# Nanobody replacements against a ChrR-like cupin domain-containing protein

The target was a ChrR-like cupin domain-containing protein from unclassified Candidatus Rokubacteria.

Target sequence: MPADTPRSLFVDVAERPWQERRPGIHWKVLWEEGDRRAVLMRYAPGATIPRHRHLGDEQIFVLEGSVSDDAGTCTHGNYARRPPGCVHAVVSHDGALVLAIMTGATEPVEAVAPDG

Starting nanobody, numbered sequentially along the chain: EVQLVESGGGLVQAGGFLRLSCELRGSILSRSVIAWFRQAPGKEREFVAGMGSSAYYAEFVKGRFTISRDNAKSTVYLQMSSLKPEDTAIYFCARSFGYETIYTPDDYDYWGRGTQVTVSS

Structure prediction before any mutation:
Amino acid sequence: MPADTPRSLFVDVAERPWQERRPGIHWKVLWEEGDRRAVLMRYAPGATIPRHRHLGDEQIFVLEGSVSDDAGTCTHGNYARRPPGCVHAVVSHDGALVLAIMTGATEPVEAVAPDG
Amino acid sequence: EVQLVESGGGLVQAGGFLRLSCELRGSILSRSVIAWFRQAPGKEREFVAGMGSSAYYAEFVKGRFTISRDNAKSTVYLQMSSLKPEDTAIYFCARSFGYETIYTPDDYDYWGRGTQVTVSS
């Protein structure tokens, strides 16, 4: 086969290790290329992501539970999109399992630099 | 493949100036958060400054260092002024991807090899 022909990527999710992203939130990186990434995120009940800005696009699909911000809640079997420039904080009151496909980074909003 | 290439380190006298450069290859700078960390001998890496849609600074360097970027050259700059011997360290640039915090080494997935800055008394 030609060496440059793109092929399907198949990922055994169970074989990927969970990595802590922050207290109560773990993720698995399914694939990454340049400024694009797909991750599986797991929220413990009550876990939060502080207020942040998306520099690129984020699309999510909720596999279990729900995640909420001040614009609404995305529940099991539903989809949400965070366009570039979106600013929000996220909470999962009852926990969640979420597939996220992201382009670009996120950054804190009004964050205080760590100083000890 | 994502790669970060630092340059601009060197020896400078206290009170002097130095400009570090970090070129991002294999990714798009305008959608990235790039930061500088430093590591003095026997210490952990510590956040110095970061560049996303705006600039972020550690308290100990605010007012003395300025971070900026040139998207056309895919390069982030750290302009250092009023340098002190305490600023002596290896300076690393790093890229964050998909993180809400930017202030610890664990928030970054790609690292340059570092560039030495030495400030003499």
């Amino acid at each position: 086969m030609p060496a440059d022909t793109p092929r399907s990527l198949f990922v055994d999710v169970a074989e990927r290790p969970w990595q802590e992203r922050r207290p109560g939130i773990h993720w698995k990186v399914l694939w990454e290329e340049g400024d694009r990434r797909a991750v599986l995120m797991r929220y413990a009940p009550g876990a939060t992501i502080p207020r942040h800005r998306h520099l690129g696009d984020e699309q999510i699909f909720v596999l279990e539970g729900s995640v909420s911000d001040d614009a609404g809640t995305c529940t099991h079997g539903n989809y949400a999109r965070r366009p570039p420039g979106c600013v929000h904080a996220v909470v999962s009151h009852d926990g969640a399992l979420v597939l996220a496909i992201m382009t670009g980074a996120t950054e804190p909003v009004e964050a205080v630099a760590p100083d000890g | 493949e994502v790669q970060l290439v630092e340059s601009g380190g060197g020896l400078v006298q206290a009170g002097g100036f130095l400009r570090l450069s970090c070129e991002l290859r294999g990714s798009i700078l305008s959608r990235s958060v790039i930061a500088w960390f430093r590591q003095a001998p026997g210490k952990e890496r510590e956040f110095v400054a970061g560049m996303g849609s705006s600039a972020y600074y550690a308290e100990f360097v605010k007012g003395r260092f300025t971070i900026s970027r040139d998207n056309a050259k895919s390069t982030v700059y750290l302009q250092m002024s009023s340098l002190k011997p305490e600023d002596t360290a290896i300076y690393f640039c790093a890229r964050s991807f998909g993180y809400e915090t930017i202030y610890t080494p664990d928030d970054y997935d790609y690292w340059g090899r570092g560039t030495q800055v030495t400030v003499s008394s």

All structures and binding outcomes described here were computed, and none was measured.

## Round 1: R31K and S96I

The bottom line on R31K with S96I was far poorer predicted binding than the starting design, which remained the current lead. In the binder's CDR1, Arg31 had formed a salt bridge with target Asp35, rested against Thr103 and made a backbone hydrogen bond with Ala105. Ser96 in CDR3 had only grazed Ala105. The variant could not be placed reliably, so neither the shorter cation nor the bulkier isoleucine could be singled out.

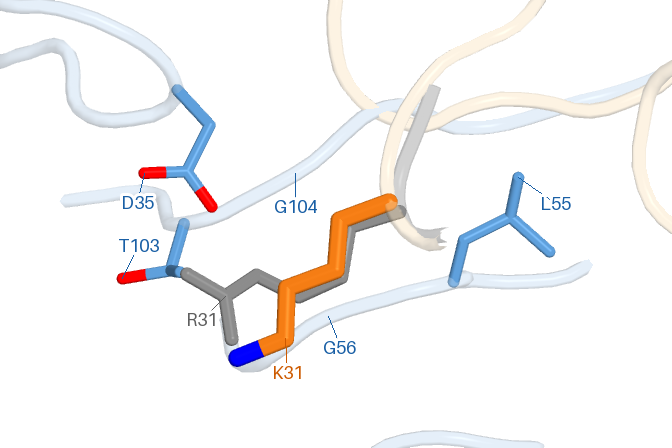
R31K overlaid on the earlier pose near target Asp35 and Thr103, with the old side chain gray, the new one orange and target residues blue. Each close-up shows one of several predicted models, with close polar atoms joined by dashes; the text follows the consensus of the predictions, so the two can differ.

## Round 2: G52L and Y103E

Predicted binding with G52L and Y103E worsened sharply, and both were discarded. Leucine in CDR2 pressed against target Glu107, which glycine had only skimmed, while Glu103 in CDR3 lost the tyrosine's contact with target Pro114. Hydrogen bonds from binder Ser53 to target Arg53 and from binder Tyr56 to Glu107 also disappeared, suggesting a disturbed CDR2.

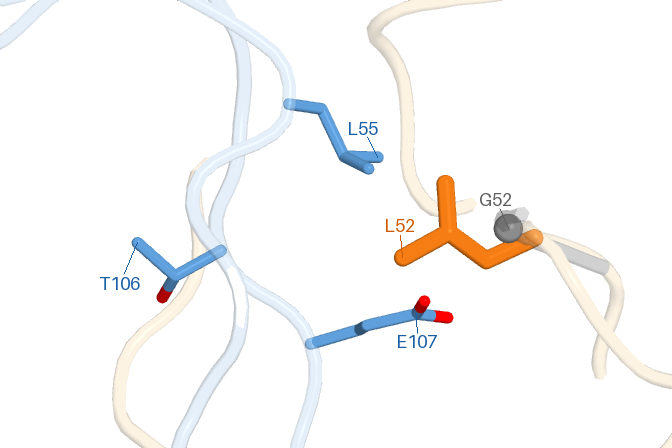
G52L beside target Leu55, Thr106 and Glu107.

## Round 3: S32P, Y56R and Y99H

Taken together, S32P, Y56R and Y99H were a large predicted setback and were dropped. Binder Tyr56 had hydrogen-bonded to target Glu107 and the Pro108 backbone, Tyr99 had lain against target Trp27, and Ser32 had lightly touched Leu55 and Ala105. No dependable complex emerged. Losing the tyrosines or constraining CDR1 with proline could each have contributed.

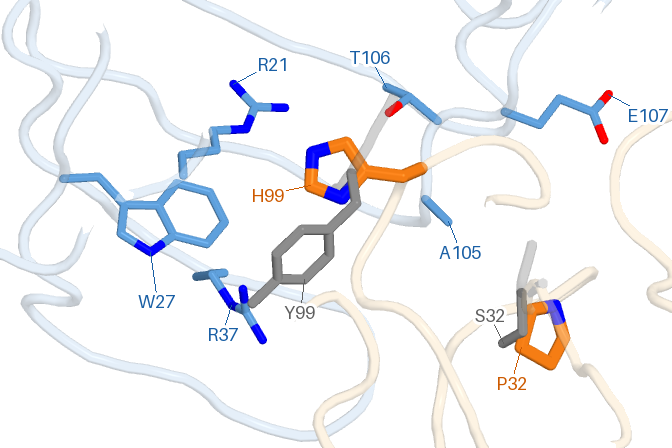
Y99H and S32P overlaid on the earlier pose, near target Trp27, Ala105 and Thr106.

## Round 4: R95F and T101E

Bearing R95F and T101E in CDR3, the binder was predicted to bind less strongly, and neither was kept. Arg95 had paired with target Glu32 and hydrogen-bonded to the Gly34 backbone, and Thr101 had brushed Arg22. Neither new side chain found a lasting partner, so contacts were apparently surrendered without compensation.

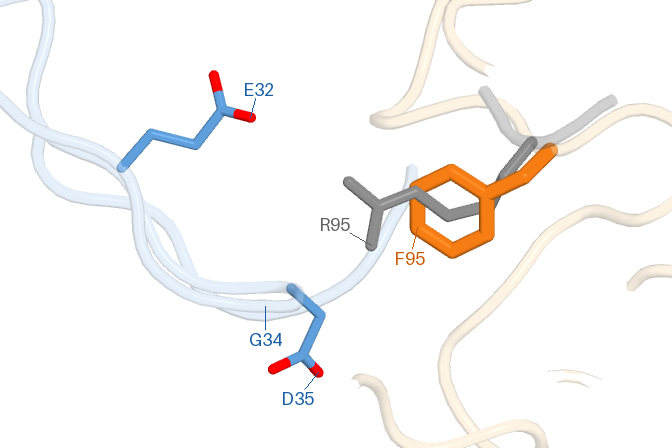
R95F near target Glu32, Gly34 and Asp35.

## Round 5: S32A

In the S32A variant, the binder's modelled hold on the target was stronger, and this design became the current lead. Alanine in CDR1 touched target Leu55 and Ala105 as lightly as serine had, while binder Arg31 lost its contact with Thr103. The contacts did not explain the gain, although a methyl group may suit these nonpolar neighbors better than a hydroxyl.

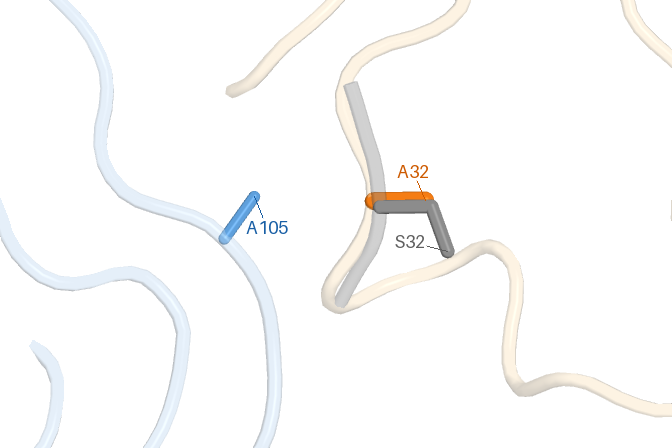
S32A beside target Ala105.

## Round 6: R31L, F97M and E100G

By the model's reckoning, the variant with R31L, F97M and E100G bound more strongly than the current lead, which it succeeded. Leu31 exchanged the salt bridge to target Asp35 for simple packing and kept the backbone bond to Ala105. In CDR3, Met97 lay against target Arg21, whereas phenylalanine had met Asp35 and Arg37, and the backbone bond to Arg37 persisted. Gly100 gave up a salt bridge with target Arg22.

Elsewhere, binder Tyr99 reached target His54, and binder Ser27 and Ile28 gained hydrogen bonds to Asp35. More flexible CDR3 residues may have let the loop settle, but no single replacement could be credited.

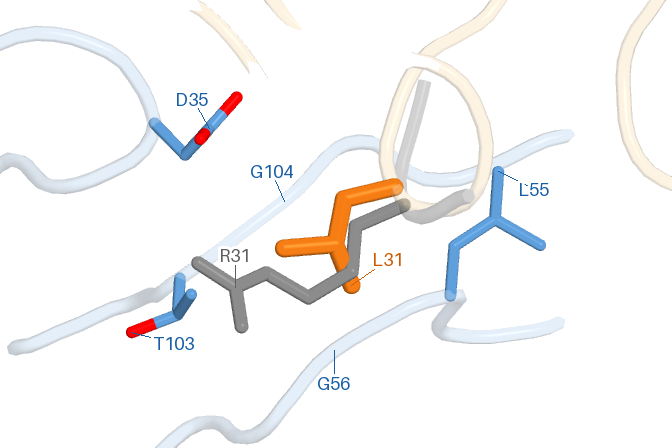
R31L among target Asp35, Leu55, Thr103 and Gly104.

## Round 7: G26N

For G26N, the bottom line was that predicted binding was essentially unaffected, and glycine was retained. Both residues only grazed target Gly34, as might be expected at the rim of the interface. A new salt bridge between binder Arg95 and target Asp35 brought no evident benefit.

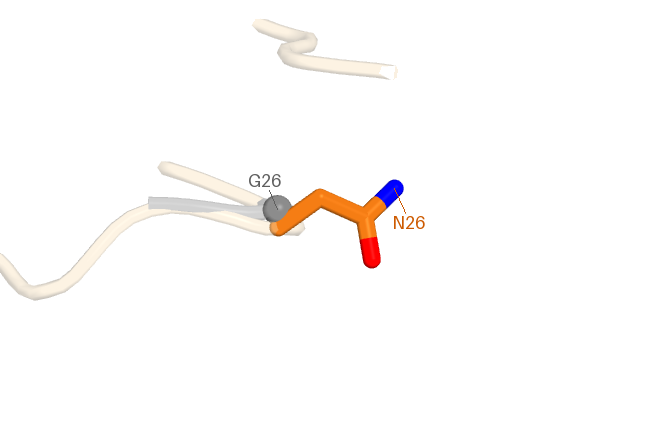
G26N, with no target residue close enough to be drawn.

## Round 8: G100D, D106K and D107E

Computed binding with G100D, D106K and D107E in CDR3 worsened, and the current lead stood. Asp100 and Glu107 formed salt bridges with target Arg22 and Arg21, respectively, where their predecessors had made only light contact. However, backbone hydrogen bonds to Arg21 were lost at binder positions 98 and 106, as was its packing with Met97. The added charge pairs seemingly did not repay the poorer loop fit.

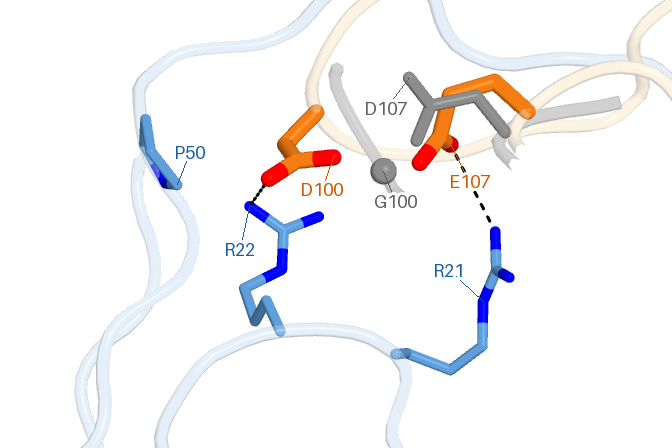
G100D and D107E near target Arg21 and Arg22.

## Round 9: L31Y

In summary, L31Y was predicted to be a neutral change, and leucine stayed. The larger ring extended the contact from target Asp35 to Gly56, Thr103 and Gly104, while the backbone bond to Ala105 survived. This position evidently had room for an aromatic residue but gained little from it.

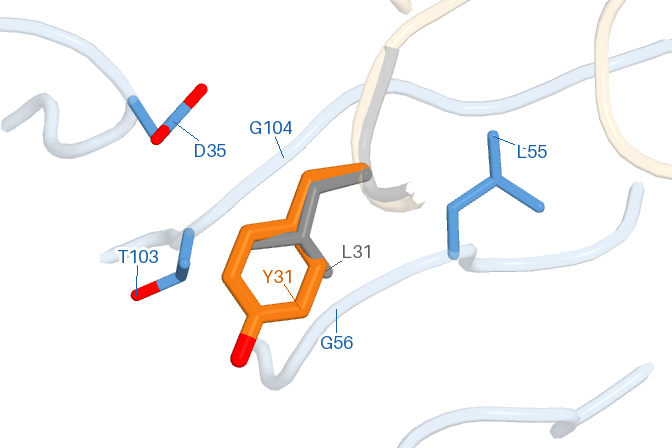
L31Y among target Asp35, Gly56, Thr103 and Gly104.

## Round 10: S96K

Bearing S96K, the binder was expected to bind less strongly, so serine was kept. Serine had only skirted target Arg37 and Ala105, whereas lysine hydrogen-bonded to the Thr106 backbone. Binder Tyr99 lost its own backbone bond to Thr106 as Gly98 gained one, and Met97 left target Arg21. The long side chain probably shifted CDR3 into a less favorable position.

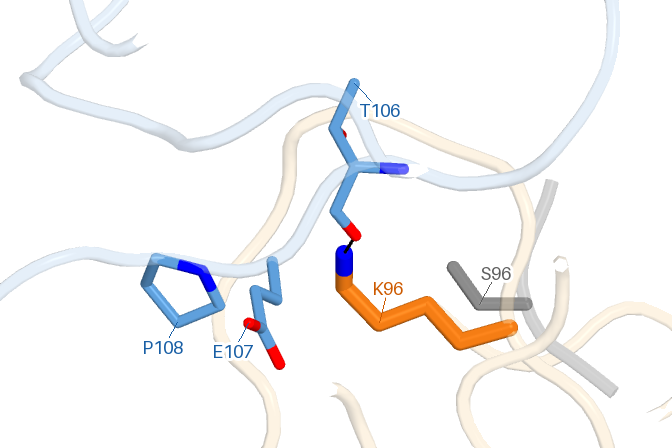
S96K near target Thr106, Glu107 and Pro108.

## Round 11: G52L

With G52L alone, the binder's predicted hold was far weaker, and the replacement was rejected. Glycine had sat just within reach of target Glu107, and with leucine no credible binding arrangement was found. Together with round 2, this suggested that CDR2 needed either the space or the backbone freedom that glycine provides.

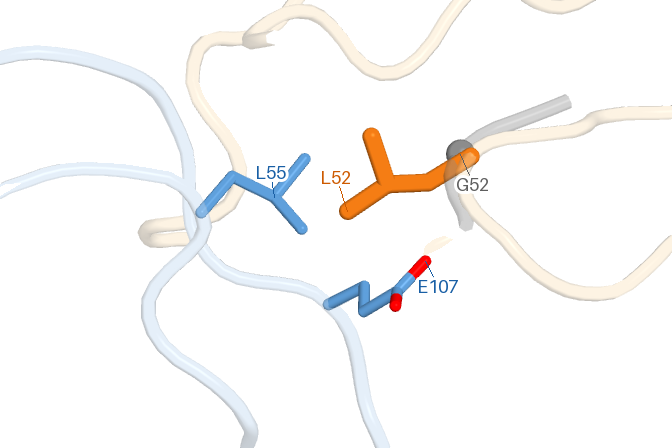
G52L overlaid on the earlier pose beside target Leu55 and Glu107.

## Round 12: S27K and Y56K

The model rated the variant with S27K and Y56K a far weaker binder than the current lead, and it was set aside. Lys27 in CDR1 lay against target Gly34 and Asp35 but lost serine's hydrogen bond to Asp35. Lys56 retained none of the tyrosine's bonds to target Glu107 and Pro108. Although both lysines were introduced near acidic residues, neither formed a salt bridge.

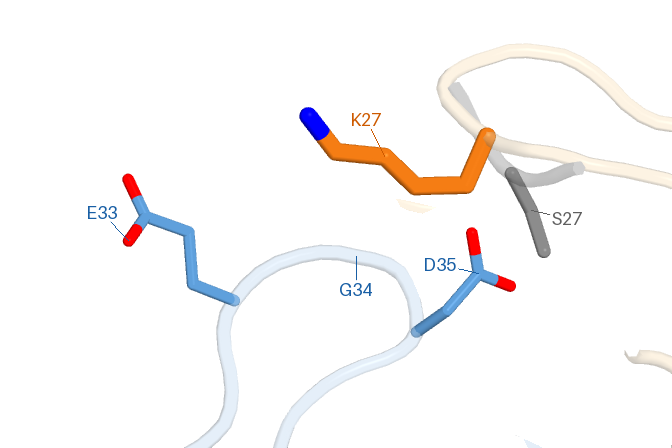
S27K beside target Glu33, Gly34 and Asp35.

## Round 13: V33F and R95Y

The bottom line on V33F with R95Y was improved predicted binding, and the variant became the current lead. Phe33 in CDR1 settled against target Glu107, which valine had only brushed, while binder Ser54 and Tyr56 gained contacts with the same residue. Tyr95 merely grazed target Gly34 and Asp35, giving up the salt bridge to Glu32 but also removing a positive charge from beside target Arg37. Tighter packing, reduced repulsion or both could have accounted for the gain.

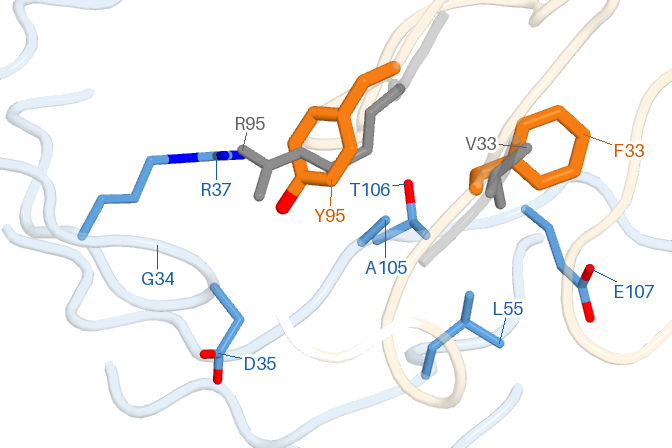
R95Y and V33F with target Gly34, Asp35, Arg37 and Glu107.

## Round 14: S54D

Modelled binding with S54D held roughly steady, and the replacement was not adopted. The CDR2 aspartate kept the backbone bond to target Glu107 and added a salt bridge with target Arg53. It also placed its negative charge near Glu107, so attraction and repulsion may have cancelled.

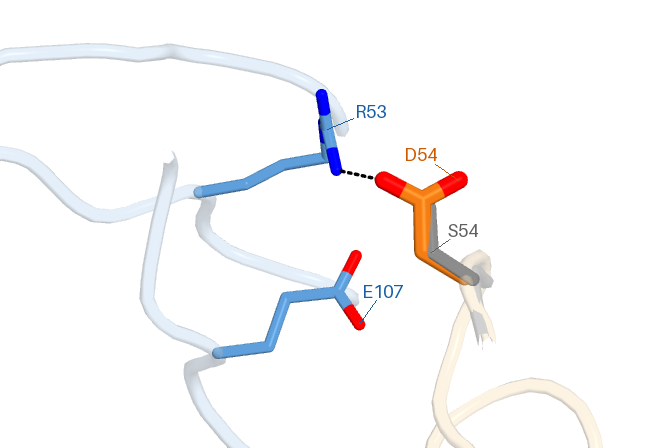
S54D near target Arg53 and Glu107.

## Round 15: Y56S and A58G

Overall, Y56S with A58G was a predicted setback, and the current lead was unchanged. Serine lost the tyrosine's packing and hydrogen bonds at target Glu107 and Pro108, and CDR1 contacts with Gly34 and Asp35 also lapsed. Binder position 58 had no lasting target contact in either form, making the missing ring the likelier, though unproven, cause.

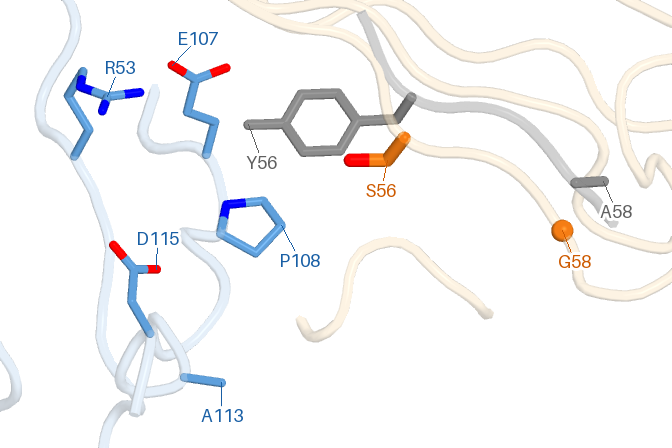
Y56S and A58G near target Glu107, Pro108 and Asp115.

## Round 16: F33K

Bearing F33K, the binder was predicted to bind far less strongly, and phenylalanine was retained. The binder adopted a different pose, in which lysine lay against target Pro108 instead of Glu107. Since both valine and phenylalanine had supported the earlier pose, this position appeared to favor a hydrophobic side chain despite its acidic neighbor.

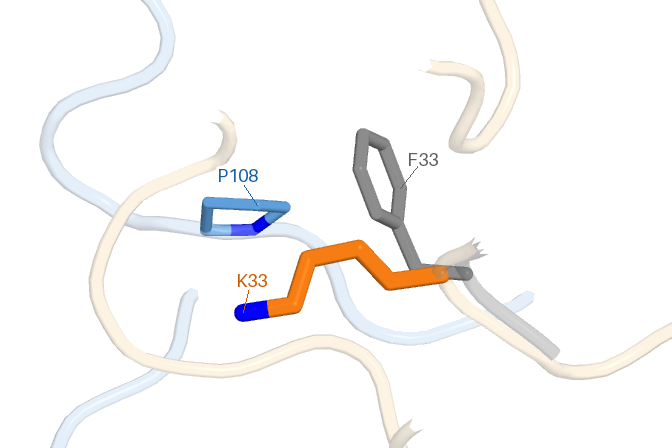
F33K beside target Pro108, with the old binder overlaid on the new pose.

## Round 17: S53R

In the S53R variant, the computed hold was about the same, and serine stayed. The binder's new arginine lost the side-chain hydrogen bonds to target Arg53 and Glu107 but preserved the backbone bond to Glu107. It also lay against target Arg53, and that packing may have offset the lost bonds and the repulsion.

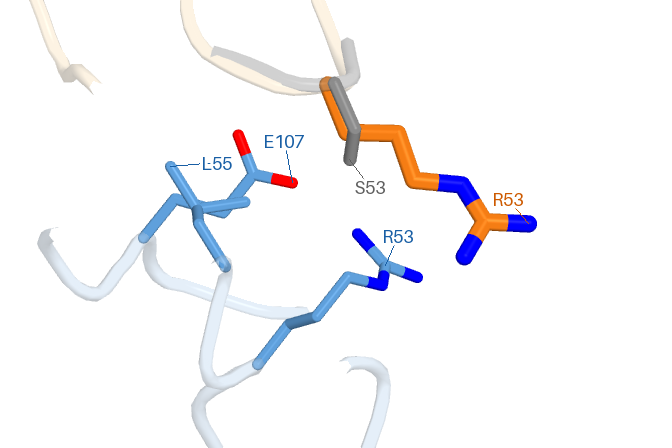
S53R near target Arg53, Leu55 and Glu107.

## Round 18: S53G, Y95N and G100E

By the model's estimate, the variant with S53G, Y95N and G100E bound far more weakly than the current lead, and it was discarded. Binder Ser53 had bonded to target Arg53 and Glu107, Tyr95 had skimmed Gly34 and Asp35, and Gly100 had made a backbone bond to Arg22. With no trustworthy structure for the variant, the loss could not be apportioned.

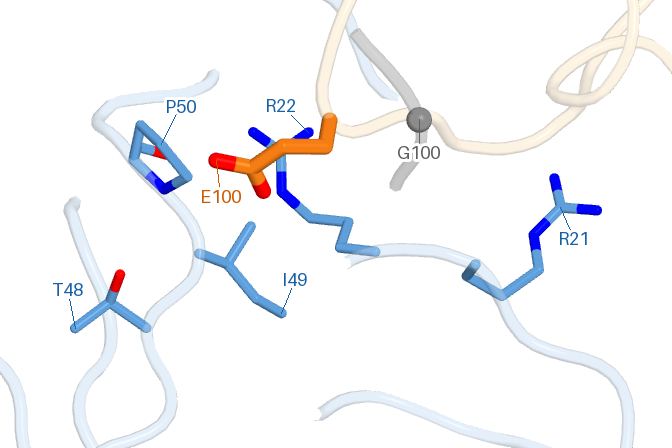
G100E overlaid on the earlier pose near target Arg21, Arg22 and Ile49.

## Round 19: L31S, Y99V and D107S

The bottom line on L31S, Y99V and D107S was far poorer predicted binding, and none was kept. Binder Tyr99 had nestled among target Trp27, Met41, Ile49, His52, His54 and Met102, hydrogen-bonding to Glu58. Leu31 had contributed a backbone bond to Ala105, and Asp107 only a slight contact with Arg21. The complex could not be modelled reliably. Valine's inability to fill the tyrosine pocket was a plausible cause, although it was not tested alone.

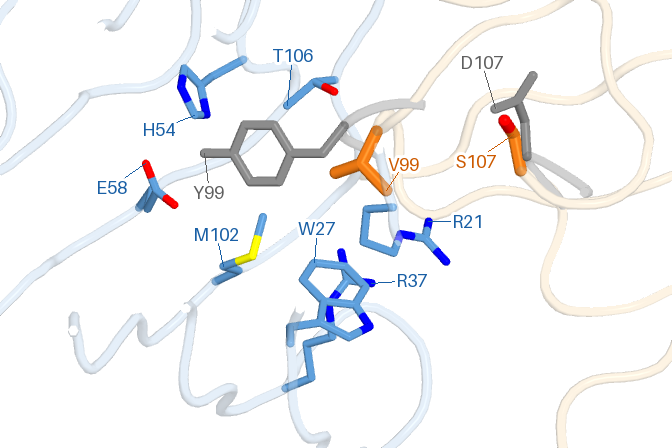
Y99V and D107S overlaid on the earlier pose, near target Arg21, Trp27, His54 and Glu58.

## The final design and the target's preferences

The best design overall came from round 13 and carried R31L, S32A, V33F, R95Y, F97M and E100G. It had a confidently modelled interface and far better predicted binding than the starting nanobody.

Final sequence: EVQLVESGGGLVQAGGFLRLSCELRGSILSLAFIAWFRQAPGKEREFVAGMGSSAYYAEFVKGRFTISRDNAKSTVYLQMSSLKPEDTAIYFCAYSMGYGTIYTPDDYDYWGRGTQVTVSS

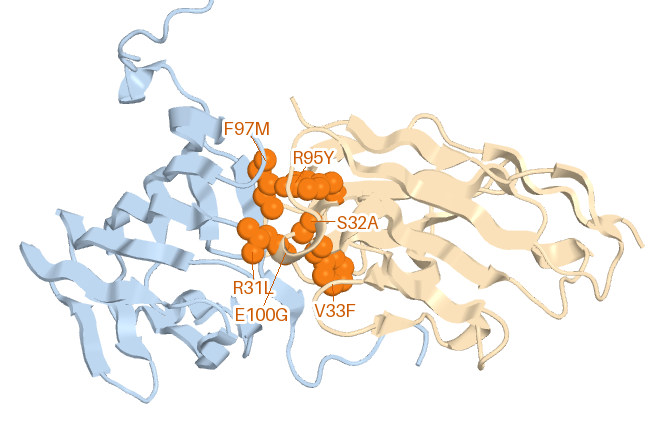
The final complex, with the target pale blue, the binder pale orange and side chains that differ from the start as orange spheres.

The predictions favored a CDR3 that placed Tyr99 in the pocket lined by target Trp27, His52, His54 and Glu58. Beside it, Met97 lay against Trp27, Glu32 and Arg37, while Gly98 and Gly100 bonded through their backbones to Arg21 and Arg22. Binder Asp109 and Tyr110 added polar contacts with Arg21 and Glu32, respectively.

Around target Ala105 to Pro108, the favored binder had alanine at 32, a hydrophobic residue at 33, glycine at 52 and tyrosine at 56. Leucine and tyrosine served equally at 31, and positions 26, 53 and 54 tolerated the single replacements tried.

The predictions argued against leucine at 52 and lysine at 33 or 96. Every variant lacking Tyr56 or Tyr99 also fared worse, though always alongside other replacements. Added salt bridges brought no reliable gain, so this target appeared to reward close packing and preserved backbone hydrogen bonds more than extra charge.